# Recognition of a YraN family protein by a minibinder

The target was a YraN family protein from Acinetobacter: MMWDTKKIGLWGEATALSYLEQNGFKRLQTRYCSRYGEIDLIVEGNGTILFVEVKVRRSLRYGNASESITITKQRKIIKTAYVFLQEYPVYESYDLRFDAICIQIKQQVAKPILQDFSLLNYDLEWIQDAFNLDEV

The starting binder was: DIFYFLRSLNADELIDLFVFLFELYQRYRRLARRRRRNGGNEEDEDDDEEGIRAIRFLFRYLLRAQREVRRAQQ

Backbone model:
């Protein structure tokens, strides 16, 4: 009840970006849109561009389908990355990688959180080369 | 002639080609990693690396060629 879905999403993206910046990456774009789709974060470091999908889970329930990025979603993200590279040709020689950051919120207790997101307990998993998981 | 072929594609076709090349690149990298874990020899590793470089060159060439064509049309 106290979690606005939009605010949680914004917090998750900011948290993921901060984590990537601590790991030597610089922000290029947030919520980059094309007619094909949207990329949550685009960052660069050491001649590499990361196109990053951020997932925030508010429940401790396991949902295996919701944890993977579907082939359809992957292709939409790849198409949007192409649009980005056409708009910003300075990055044409960079290596490209598609990553995911999954954030699991650990607080399911219905306490009034007055709602400083900096007080959330969470686990963060950075899945590098996330689109390599398409094997059956 | 690859440059002439690329000039004949519309924007959606170029994007579909980019997706295809990137998916091919990712599959090739995955297979190369499996060969290394399964004790691949030096000759297999050289072939895998060359294939990866070729695919990477093609998708970078696609990005560059599309921008060159667009500039020429302005």
């Amino acid at each position: 009840m106290m979690w606005d879905t939009k605010k949680i999403g914004l917090w998750g993206e900011a948290t993921a970006l901060s984590y990537l910046e601590q790991n030597g990456f610089k922000r290029l774009q947030t919520r980059y849109c094309s007619r094909y789709g949207e990329i949550d974060l685009i960052v660069e470091g050491n001649g590499t561009i990361l196109f990053v999908e951020v997932k925030v889970r508010r429940s401790l329930r396991y949902g295996n389908a919701s944890e993977s990025i579907t082939i359809t979603k992957q292709r939409k993200i790849i198409k949007t990355a192409y649009v980005f590279l056409q708009e910003y040709p300075v990055y044409e020689s960079y290596d490209l990688r598609f990553d995911a950051i999954c954030i699991q919120i650990k607080q399911q207790v219905a306490k009034p959180i007055l709602q400083d997101f900096s007080l959330l307990n969470y686990d963060l998993e950075w899945i590098q080369d996330a689109f390599n998981l398409d094997e059956v | 002639d690859i440059f002439y072929f690329l000039r004949s594609l519309n924007a959606d076709e170029l994007i579909d080609l980019f997706v295809f090349l990137f998916e091919l690149y990712q599959r090739y990298r995955r297979l190369a990693r499996r060969r290394r874990r399964n004790g691949g020899n030096e000759e297999d590793e050289d072939d895998d690396e060359e294939g990866i470089r070729a695919i990477r060159f093609l998708f970078r060439y696609l990005l560059r060629a599309q921008r060159e064509v667009r500039r020429a049309q302005q």

Every structure and binding outcome here was predicted by computation, and none was measured.

## The target helix and the E92 loop

The first step, L14V, replaced a leucine in binder helix 2 that grazed target Y82. With it, the binder likely ranked alongside the starting design, which remained the baseline. Valine settled against Y82, but binder R30 and F59 lost contact with target N132 and L96, perhaps offsetting the gain.

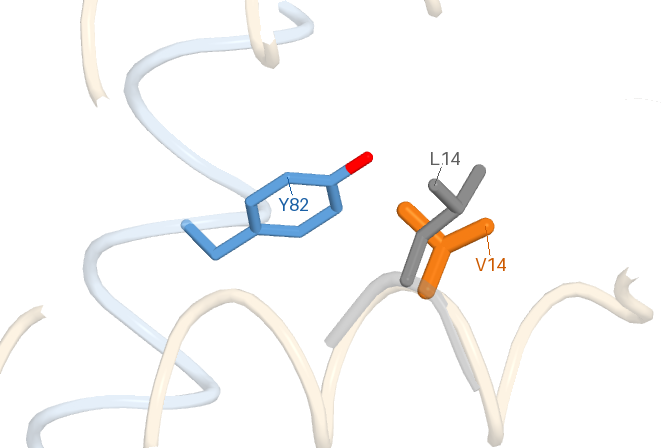
L14V beside target Y82, with the old side chain gray, the new one orange and the target blue. Dashes in these pictures mark polar contacts in a single prediction; some don't hold up in repeat predictions, and the text doesn't count them.

R64I, in binder helix 3, replaced an arginine resting against target E92. It seemed inconsequential for predicted binding. Isoleucine only brushed E92, suggesting that the original contact contributed little.

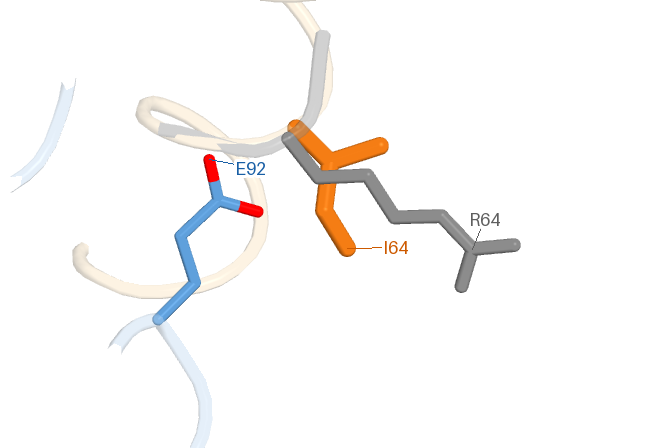
R64I beside target E92.

E23Y and R56K replaced residues that formed salt bridges with target R75 and D95, respectively. Relative to the baseline, predicted binding improved, and both were carried forward. K56 kept the D95 bridge, while Y23 lay against target I71, I78 and L133 and hydrogen-bonded to Q74. A ring that covers nonpolar surface while offering a hydroxyl plausibly suited this mixed patch, although neither replacement was tested alone.

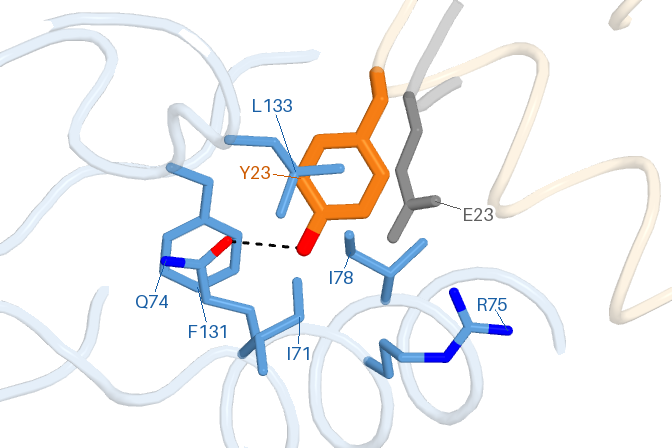
E23Y among target I71, Q74, R75, I78 and L133.

## The target strands and tail

R27H changed a helix 2 residue with no persistent target contact in this baseline. The variant was probably indistinguishable in modelled binding and was set aside. Histidine found no partner either, consistent with a peripheral position.

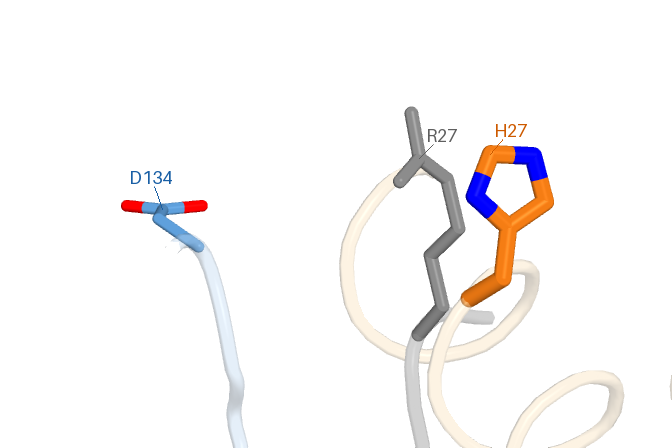
R27H near target D134.

R29Y and R70Y came together. Binder R29 had bridged to target D129 while lying against the like-charged R97, and binder R70 had skimmed target Q86. With both tyrosines, the binder likely ranked below the baseline. Y29 scarcely reached D129, and Y70 had no lasting contact. Losing the salt bridge may have outweighed any relief from repulsion, but the two effects were not separated.

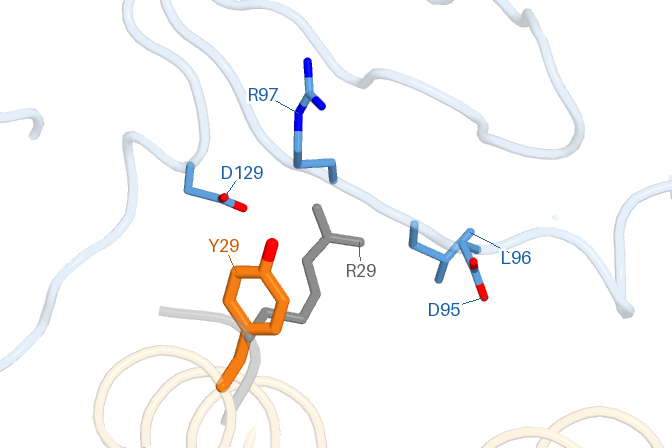
R29Y near target D95, L96, R97 and D129.

## The surface around I78 and the neighboring tail

F18W and F22V replaced helix 2 phenylalanines, the first touching target I78, Y82, L85 and L96, the second I78 and F98. The pair appeared favorable to predicted binding and entered the baseline. Both positions kept their partners, W18 added a hydrogen bond to the I78 backbone, and binder Y25 reached target L96. Tryptophan offers a ring NH that phenylalanine lacks, and the smaller valine may have made room for it, so the credit belonged to the pair.

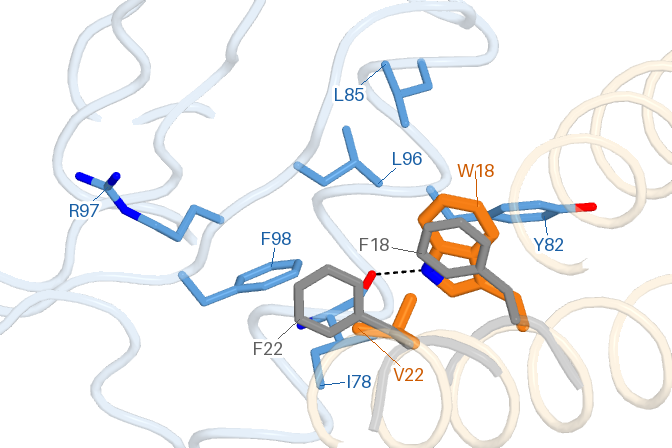
F18W and F22V against target I78, Y82, L85, L96 and F98.

W18S removed that tryptophan, while R34V replaced an arginine at the fringe of target E135 and V136. Computed binding deteriorated relative to the baseline. S18 retained only target Y82, without the backbone hydrogen bond, and V34 made no stable contact. A small polar side chain probably left the hydrophobic patch poorly covered.

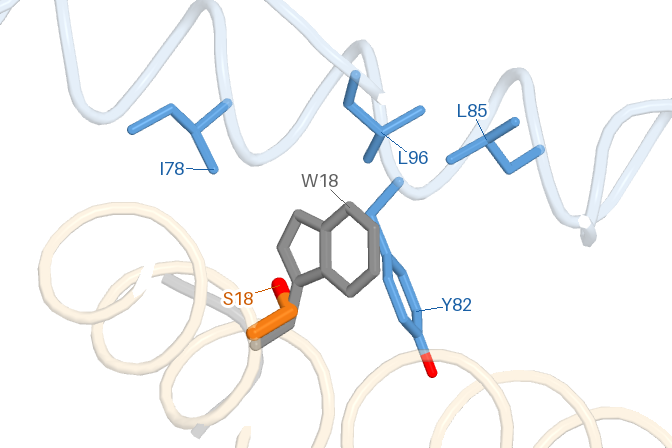
W18S against target I78, Y82, L85 and L96.

R30I replaced an arginine that touched target N132 and paired with E135. It was predicted to be about as tight as the baseline and was not kept. Isoleucine lay against target D129 and N132, perhaps compensating for the lost ion pair.

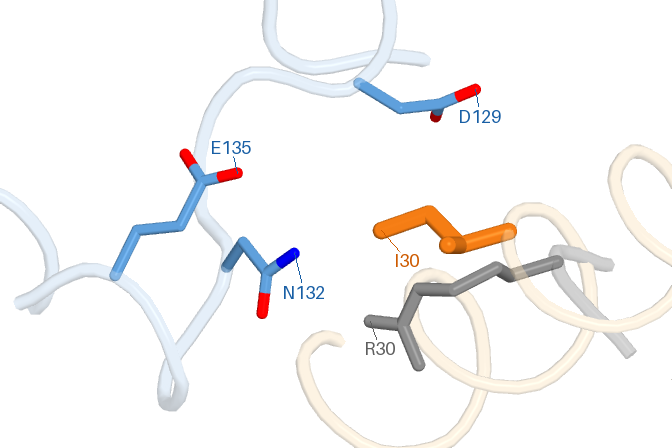
R30I near target D129, N132 and E135.

W18V again replaced the ring spanning target I78, Y82, L85 and L96, and R70H altered the glancing contact with target Q86. With these replacements, the binder likely fell below the baseline. V18 reached only Y82, and H70 had no regular partner. Valine's resemblance to serine here suggested that nonpolar character could not substitute for tryptophan's reach and hydrogen bond, though both steps included a second replacement.

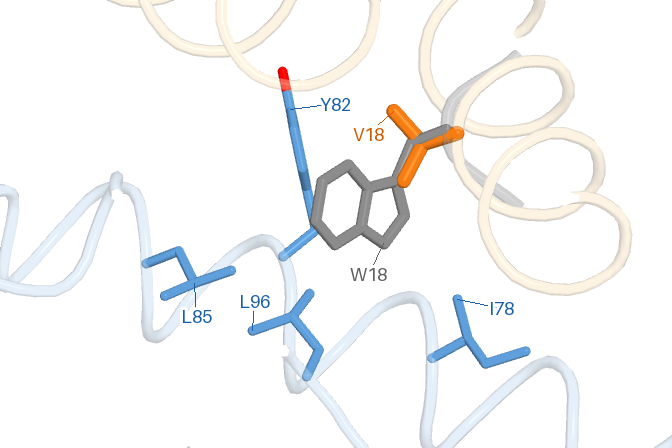
W18V against target I78, Y82, L85 and L96.

## The flanks at D95 and Y82

K56Y and R64K changed two helix 3 residues, the first paired with target D95 and the second then lacking a firm contact. Together they seemed unfavorable to modelled binding. Y56 only grazed target D95 and L96, and K64 remained unengaged. The missing salt bridge was the likelier cause, since position 64 had earlier tolerated isoleucine.

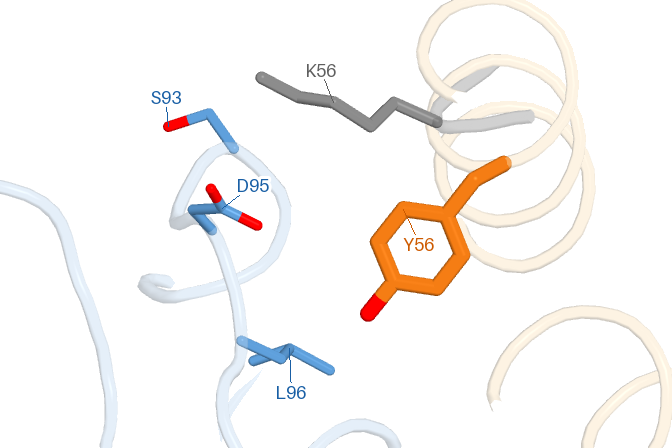
K56Y near target S93, D95 and L96.

R37I replaced a residue without a steady target partner, and L62H a leucine lying against target Y82. Relative to the baseline, expected binding worsened. I37 stayed unengaged and H62 still met Y82, so the contacts offered no clear explanation. Histidine's polarity may have been costly in a nonpolar setting.

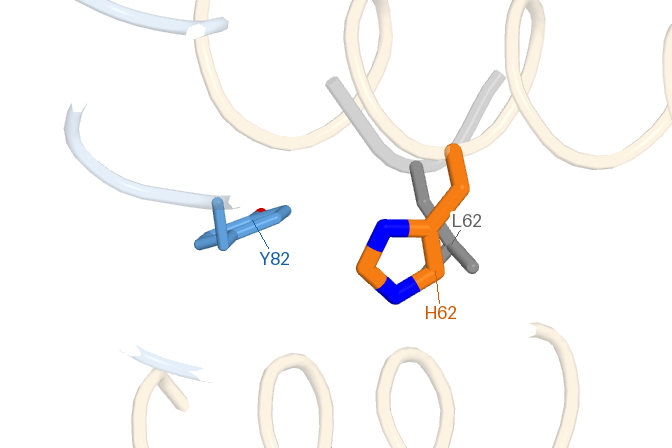
L62H beside target Y82.

I15E replaced an isoleucine nestled against target Y36, K79 and Y82, while R70Q changed the residue skimming target Q86. Predicted binding was probably indistinguishable from the baseline, which stood. E15 lost K79 but gained a salt bridge to target R35 and a hydrogen bond to Y36, and Q70 remained marginal. The polar gains may have balanced the cost of partly burying a charge.

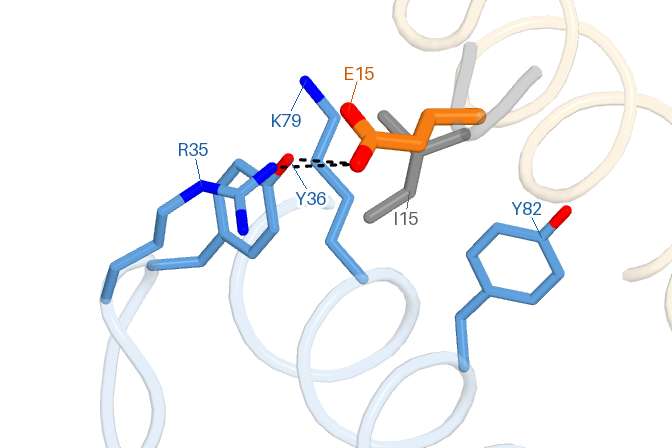
I15E among target R35, Y36, K79 and Y82.

## Between D129 and F98

R33Y replaced a helix 2 arginine paired with target D129. With tyrosine, the binder likely ranked level with the baseline, so arginine stayed. Y33 made no persistent contact, implying that this bridge was dispensable, possibly because binder R29 also engaged D129.

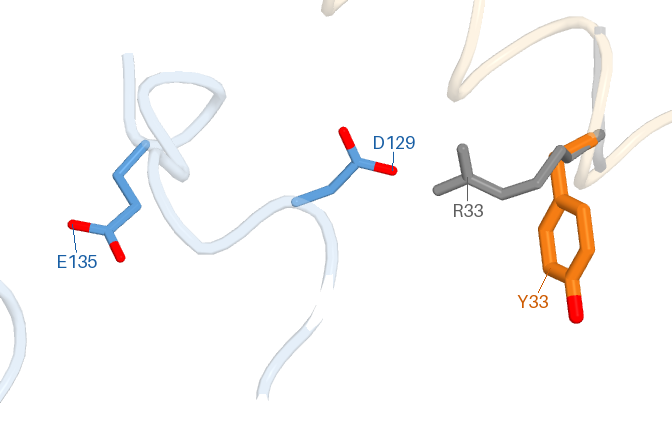
R33Y near target D129 and E135.

Q26L replaced a glutamine that only brushed target F98 and F131. It appeared favorable to computed binding and joined the baseline. Leucine settled onto F98, and binder Y25 gained hydrogen bonds to target D95 and the L96 backbone. Binder R30 took over the D129 bridge from R29, which no longer crowded target R97. A nonpolar side chain probably suited F98 better and helped its neighbors rearrange.

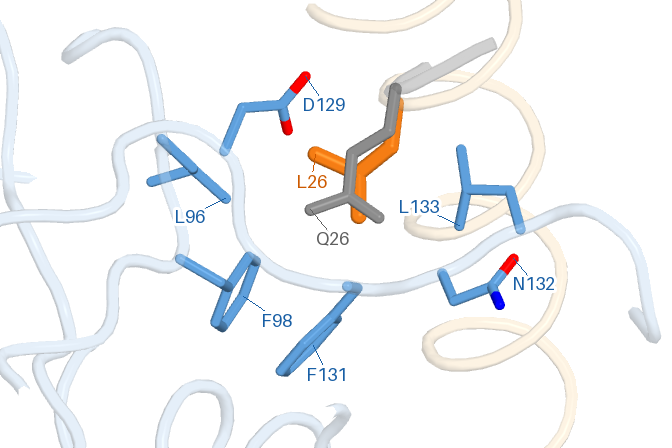
Q26L near target L96, F98, D129, F131 and L133.

## Around Y82 and along binder helix 3

I15L and L63K came together. Binder I15 had touched target Y36, K79 and Y82, while L63 had lain against target Y82, L85, Q86 and E92, with a backbone hydrogen bond to Q86. The variant was predicted to be looser than the baseline. L15 kept the same partners, whereas K63 lost L85 and Q86, retaining Y82 and hydrogen-bonding to the E92 backbone. Placing a charge on this largely nonpolar patch was the more plausible cause.

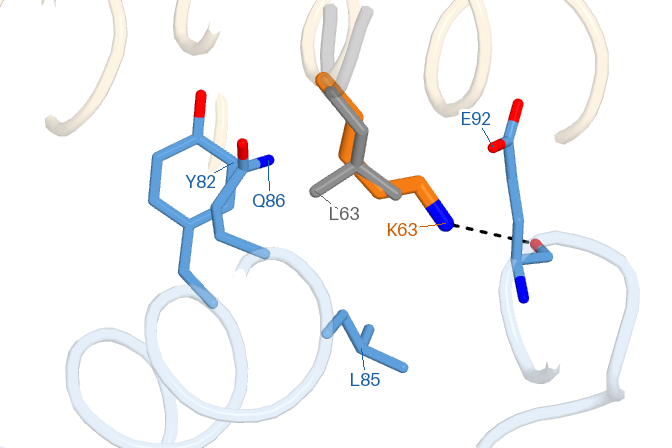
L63K among target Y82, L85, Q86 and E92.

Y61L replaced a tyrosine with no sustained target contact. Predicted binding was probably tighter than the baseline, and the replacement was kept. Leucine did not engage the target either, so the contacts left the gain unexplained. An effect on the binder's own helix packing was one possibility.

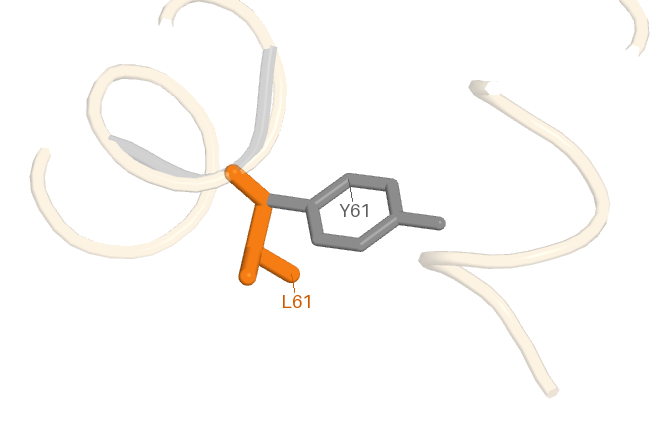
Y61L, with no target residue near enough to be drawn.

## The interface as a whole

The best design combined F18W, F22V, E23Y, Q26L, R56K and Y61L. It ranked far above the start in predicted binding, with a confidently modelled interface.

Its sequence was: DIFYFLRSLNADELIDLWVFLVYLYLRYRRLARRRRRNGGNEEDEDDDEEGIRAIKFLFRLLLRAQREVRRAQQ

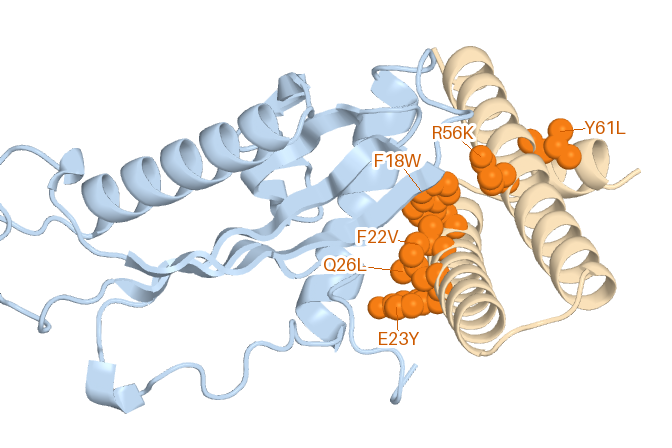
The final complex, with the target pale blue, the binder pale orange and the side chains that differ from the start as orange spheres.

The predictions favored a hydrophobic face on binder helix 2, covering target I78, Y82, L85, L96, F98 and L133. Positions 18 and 23 were best served by aromatic residues able to hydrogen-bond: tryptophan to the target I78 backbone and tyrosine to target Q74. Binder V19, V22 and L26 supplied aliphatic contact around them, and Y25 bonded to the target strand. On helix 3, the favored designs kept leucines at 62 and 63 against target Y82, a positive charge at 56 facing target D95, and leucine at 61 away from the interface.

Peripheral binder positions 14, 27, 30, 33 and 64 tolerated the single replacements tried. The predictions argued against small residues at 18, polar or charged residues at 62 and 63, and tyrosine in place of the charges at 29 and 56, although each of these cautions rested on paired replacements.